# Nanobody variants against a STAS domain-containing protein from Actinoplanes

Target sequence: MVVERTPESCLRVQVTRTGPALVCIAVAGELDLDTAGVLAGRVRDALGLIQPDTMLLDLEKLEFIDVAGVRTLYELHAAAAAVDCTLVIRHAPRTTRWILSVLGLDELFALADRRQRHPEPGS

Starting nanobody, numbered sequentially along the chain: QVQLQESGGGLVQPGGSLRLSCAASGSIFSNNNMGWYRQVPGKERELVATIFSNGGTYFADSARGRFTISRGNAKNTVYLQMNNLKPEDTAVYYCWSRKKGRSDIDTWGQGTQVTVSS

A model of the two together, with the target as the first chain:
Amino acid sequence: MVVERTPESCLRVQVTRTGPALVCIAVAGELDLDTAGVLAGRVRDALGLIQPDTMLLDLEKLEFIDVAGVRTLYELHAAAAAVDCTLVIRHAPRTTRWILSVLGLDELFALADRRQRHPEPGS
Amino acid sequence: QVQLQESGGGLVQPGGSLRLSCAASGSIFSNNNMGWYRQVPGKERELVATIFSNGGTYFADSARGRFTISRGNAKNTVYLQMNNLKPEDTAVYYCWSRKKGRSDIDTWGQGTQVTVSS
């Protein structure tokens, strides 16, 4: 018996409504040519069903991304913007942020972690 | 004040077709996402199709491939063309609109009954 790798087994996507106009989409695993359709389907479904003003794409658990994965993120940002939804990236791993920066896409995604400029531990 | 007026529901045999219409004010038609929900008694309303203000479309899995949605500019009307209808498509179909960029503002029509039965 041959077990095939499926896109659903390598990329997990969880959609959470955090408000009437706000959706969080948590992504875990590997985002590449084989798995990109899973993410694209979930994002487009949320745009059609919920029609949020903002989507927070949480990449904290993203383990791998390639050029096809980045292209997919770019295309989904454009798809959301076309219906007045801002797609924002949160918690991108250092390697992902580096790839986005090298490709000139960091400003496009409005990397939301800029609010972490001075956490003051009152110890 | 916002008004949506549905028409086109009725009784049809399995495999048949119906076209639903939703007439809207010019302001709603031009500036809002519009679409259709349906409700089977005892269940929550479910999205069937959306047509975005930019002309893009979205279909729920149950409708994809069988239904199409379009805008008729001359009459400020959104159409849902339903083909290859099945008994499970029986429901009250509601037109709705949502202001672009304001997902917290929905307007609903009165509903039109679609019944698919031999």

All structures here, and all gains or losses in binding, are computed rather than measured.

## T to L at position 50, N to E at position 54

Note: these changes are expected to weaken the complex. In the starting design, T50 and N54 of CDR2 hydrogen-bond to the target's backbone at G48 and A82. Leucine cannot make such a bond and glutamate cannot donate one, which may matter, but the variant has no reliable pose to check. The starting design stays.

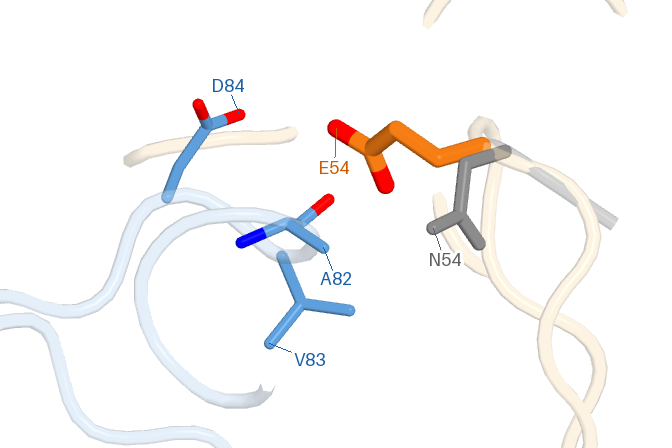
N to E at position 54 near target A82, V83 and D84, laid onto the earlier pose, with the old side chain gray, the new one orange and the target blue. Here and below, any dashes link polar atoms that lie close in one sampled model; the description keeps to bonds found in a majority of the models.

## N to E at position 54

What this change does alone, basically, is reduce predicted binding. No convincing pose emerges. It replaces the amide bonded to target A82 with a negative charge near target D84, a plausible cost in this setting, and it is dropped.

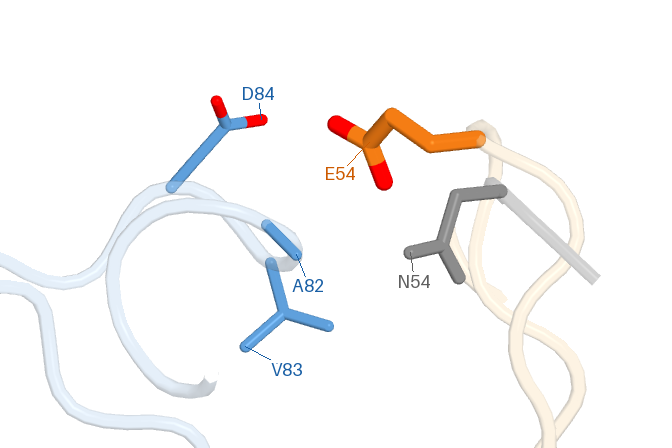
N to E at position 54, with target A82, V83 and D84.

## Y to F at position 58, W to T at position 96

Predicted binding with this pair roughly holds. Y58 in CDR2 lies against the target's helical R44, D45 and G48 and hydrogen-bonds to D45, whereas F58, lacking the hydroxyl, keeps only G48. Shrinking W96 in CDR3 removes its contact with target Q51, and the nanobody's N33 stops packing there too. These losses don't explain the level result. With no gain, neither change is kept.

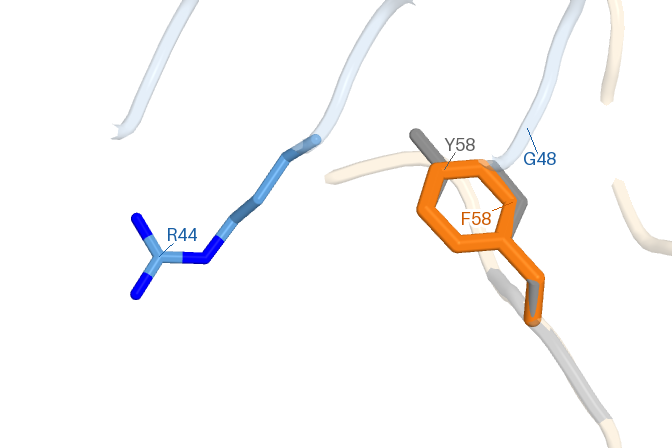
Y to F at position 58 beside target R44 and G48, with the old binder laid onto the new pose.

## T to R at position 50, G to S at position 101

Note: this pair is expected to loosen the complex. T50 gives up its bond to the target's G48 backbone for a long, charged side chain that may fit poorly, while G101 in CDR3 only grazes target D53 to begin with. The variant cannot be placed with confidence, the two effects cannot be separated, and both changes go.

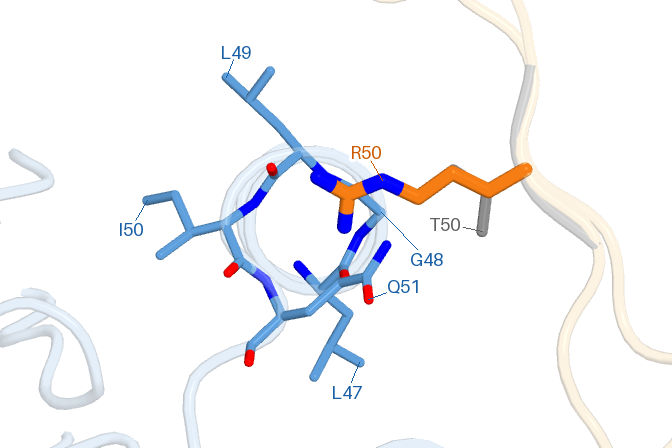
T to R at position 50, laid onto the earlier pose near target L47 through Q51.

## N to S at position 33, K to V at position 100

What these changes do, basically, is lower predicted binding. N33 in CDR1 packs against and hydrogen-bonds to target Q51, and K100 in CDR3 forms a salt bridge with target D84. Serine has less reach and valine has no charge, so either could be responsible. No dependable pose results, and neither is kept.

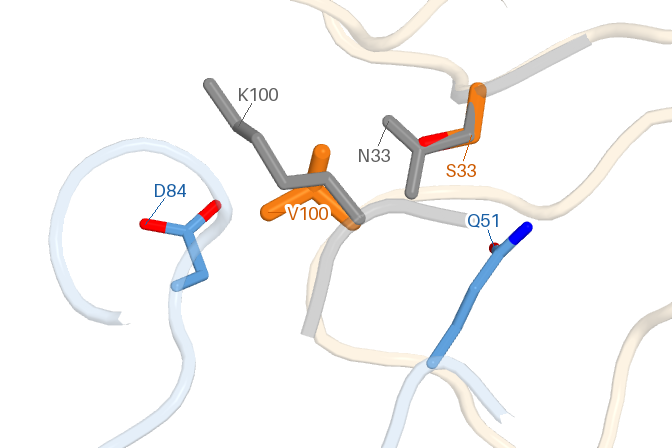
K to V at position 100 and N to S at position 33, laid onto the earlier pose with target Q51 and D84.

## S to P at position 103

Predicted binding with proline here stays about level. S103 in CDR3 hydrogen-bonds to the backbone of P20 in a target loop, while P103 rests against target P20 and A21. Nonpolar contact seems to be an even trade for the bond, so the starting design remains the best design so far.

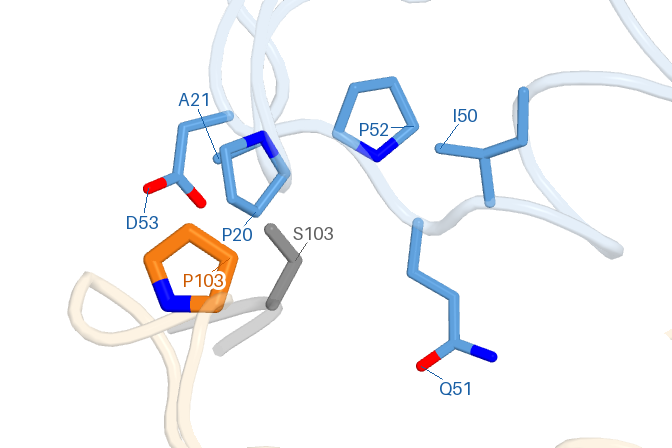
S to P at position 103, with target P20, A21 and I50 through D53.

## N to H at position 33, F to T at position 52

Note: these changes are expected to weaken binding. N33 is a bonding partner for target Q51, and F52 in CDR2 covers the target's hydrophobic V83. Histidine alters the bonding geometry and threonine offers much less nonpolar surface. Either may hurt, though the pose is too uncertain to tell. Both are discarded.

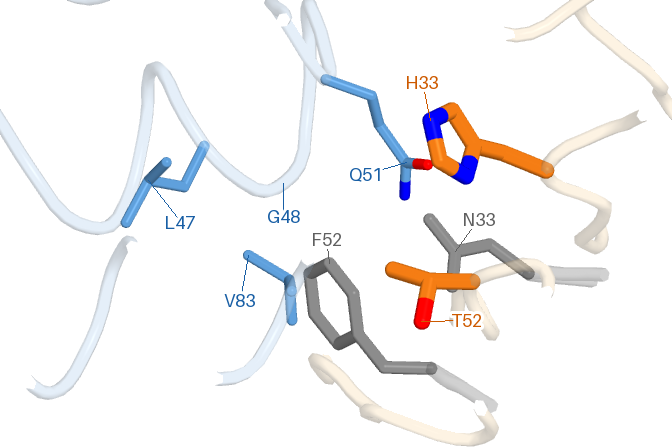
F to T at position 52 and N to H at position 33, with target L47, G48, Q51 and V83.

## F to G at position 52, R to S at position 98

What this pair does, basically, is cut predicted binding. It removes both the ring on target V83 and the CDR3 arginine that hydrogen-bonds to the target's I50 backbone. No reliable pose remains, and the pair is dropped. Both variants lacking F52 fare worse, which suggests the ring matters without isolating it.

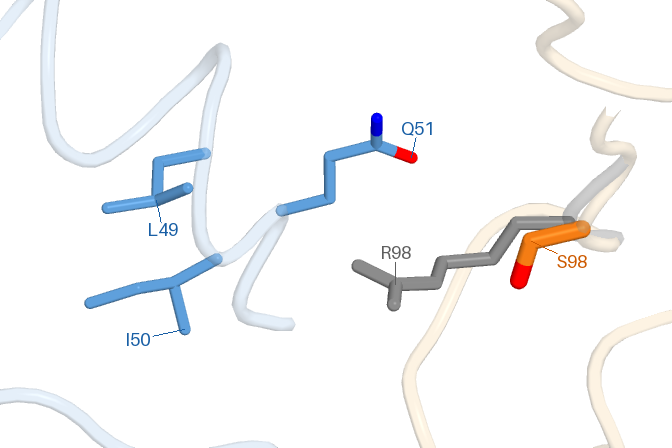
R to S at position 98, laid onto the earlier pose by target L49, I50 and Q51.

## G to L at position 101

Predicted binding with this change worsens, and no clear pose is found. G101 only brushes target D53, so lost contact explains little. Leucine may be a poor neighbor for that acidic loop, or it may disturb CDR3. Glycine stays.

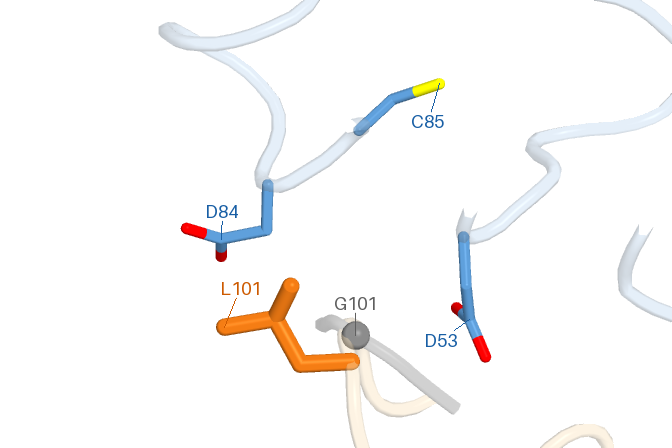
G to L at position 101, laid onto the earlier pose near target D53, D84 and C85.

## T to L at position 50, N to E at position 54, G to V at position 56, S to G at position 103

Note: this combination is expected to strengthen the complex. L50 trades threonine's backbone bond for packing against target G48 and Q51. E54 loses the bond to target A82 and leans on V83, though its charge sits close to D84. Position 56 in CDR2, previously without steady contact, now puts a valine against target A82 and V83. G103 lets go of target P20, and the nanobody's Y58 gains contact with target L49.

The changes at 50 and 54 fare worse as a pair, so the difference involves V56, G103 or both. My inference is that valine's cover of the nonpolar helix residues contributes. All four changes carry forward as the best design so far.

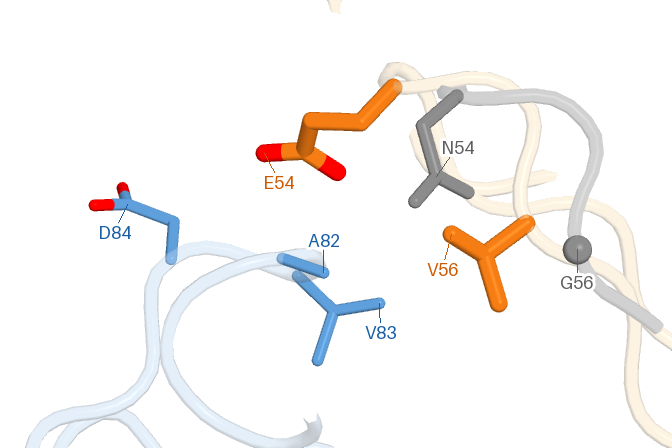
N to E at position 54 and G to V at position 56, with target A82, V83 and D84.

## E to F at position 54, V to Y at position 56, Y to Q at position 58, R to Y at position 98

What this set does, basically, is reduce predicted binding sharply. Large rings replace the residues on target A82 and V83, the ring on target D45, G48 and L49 disappears, and the arginine bonded to target I50 goes too. Crowding and lost packing are both plausible, but without a trustworthy pose no single change takes the blame. None is kept.

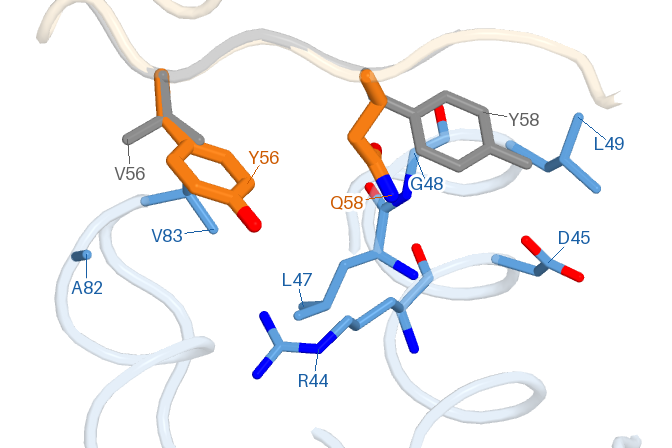
Y to Q at position 58 and V to Y at position 56, laid onto the earlier pose with target R44, D45, L47 through L49, A82 and V83.

## Y to K at position 58

Predicted binding with lysine here worsens greatly, leaving no credible pose. Y58 hydrogen-bonds to target D45 and lies across D45, G48 and L49. Lysine could in principle pair with D45, but it lacks a flat face. Since phenylalanine is tolerated in an earlier pair, the ring probably matters more than the hydroxyl. Tyrosine stays.

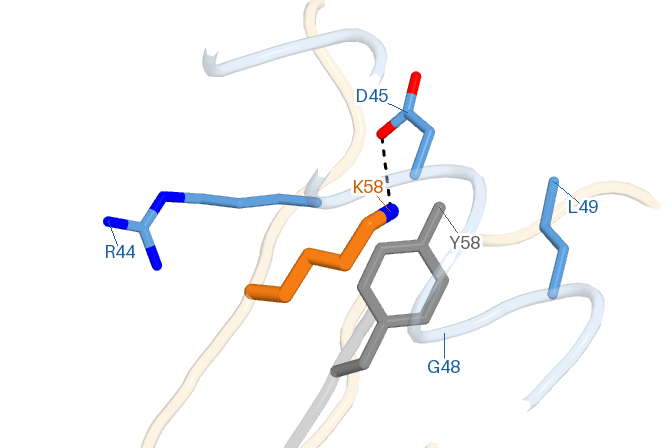
Y to K at position 58, with target R44, D45, G48 and L49.

## G to L at position 101

Note: on the current design, this change is expected to weaken the complex severely. G101 now has no steady target contact, and the variant has no reliable pose, so contacts give no explanation. Leucine is disfavored in both backgrounds and is dropped again.

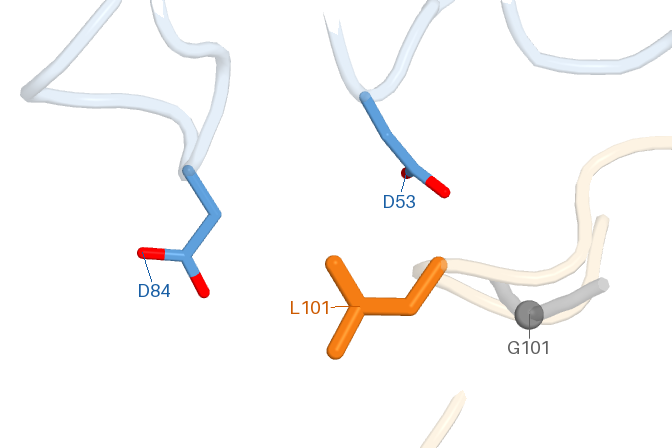
G to L at position 101, with target D53 and D84.

## N to G at position 31

What this change does, basically, is boost predicted binding. Neither residue at this CDR1 position makes steady contact with the target, so any effect is presumably indirect, perhaps through loop shape. G31 joins the best design so far.

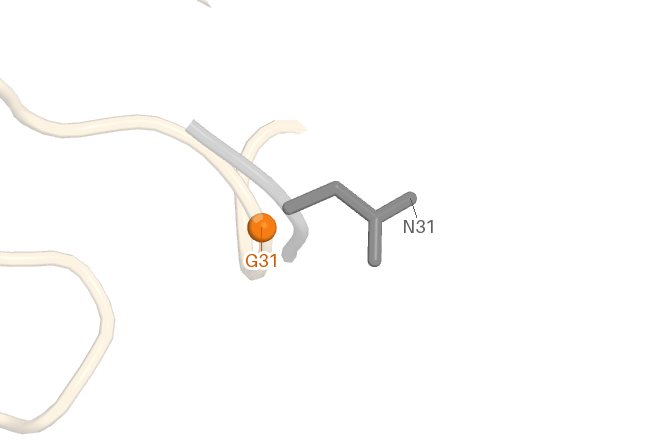
N to G at position 31, with no target residue close enough to draw.

## E to Q at position 54, G to H at position 101

Predicted binding with this pair improves greatly. Q54 keeps the packing on target V83 and replaces a like-charge encounter with target D84 by a hydrogen bond. That is the likeliest reason, although the change is not tested alone. H101, like the glycine, makes no steady contact, and its acceptance suggests that leucine's problem is not simply size. Both changes are kept.

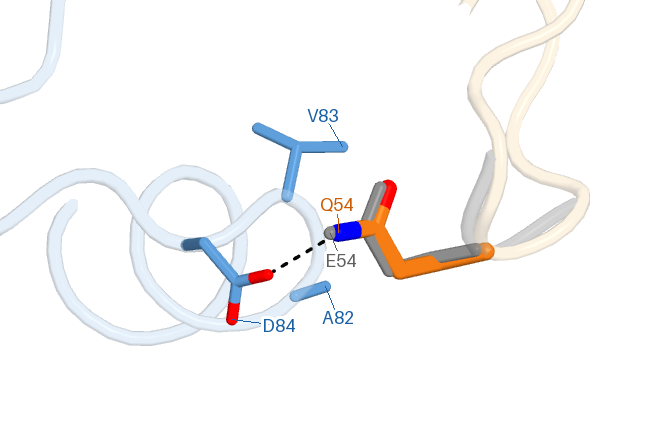
E to Q at position 54, with target A82, V83 and D84.

## The resulting design

This last variant is the overall best, predicted to bind far better than the start, with moderate confidence in its interface. It carries G31, L50, Q54, V56, H101 and G103.

Final sequence: QVQLQESGGGLVQPGGSLRLSCAASGSIFSGNNMGWYRQVPGKERELVALIFSQGVTYFADSARGRFTISRGNAKNTVYLQMNNLKPEDTAVYYCWSRKKHRGDIDTWGQGTQVTVSS

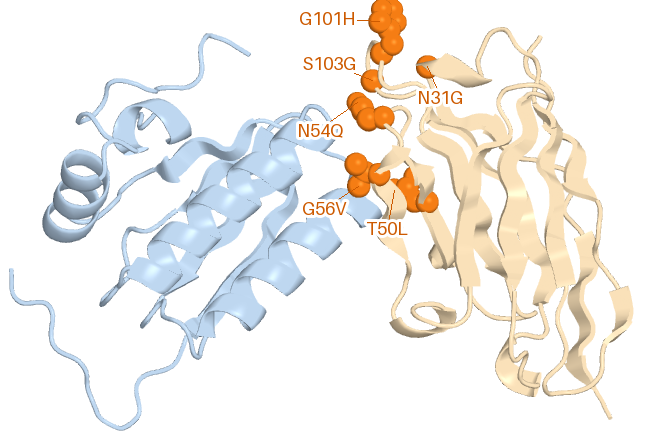
The whole final complex, with the target pale blue, the binder pale orange and side chains that differ from the start as orange spheres.

## What this target wants from a binder

The predictions favor nonpolar cover for the target's helical surface, mostly from CDR2. The nanobody's L50 sits on G48 and Q51, F52 on Q51 and V83, and a compact V56 on V83. An aromatic residue at 58 spans D45, G48 and L49, with the nanobody's framework L47 also meeting L49.

At the target's loops, they favor hydrogen-bonding groups and positive charge. The nanobody's N33 bonds to Q51, and its neutral Q54 bonds to D84. Its K100, paired with D84 at the start, ends up bridging to D53 and bonding to the Q51 backbone. The nanobody's W96 also packs on Q51 but appears more replaceable, as does S103.

The predictions argue against lysine at 58 and leucine at 101. Less cleanly, since grouped changes supply much of the evidence, they disfavor a negative charge at 54 and small residues at 52.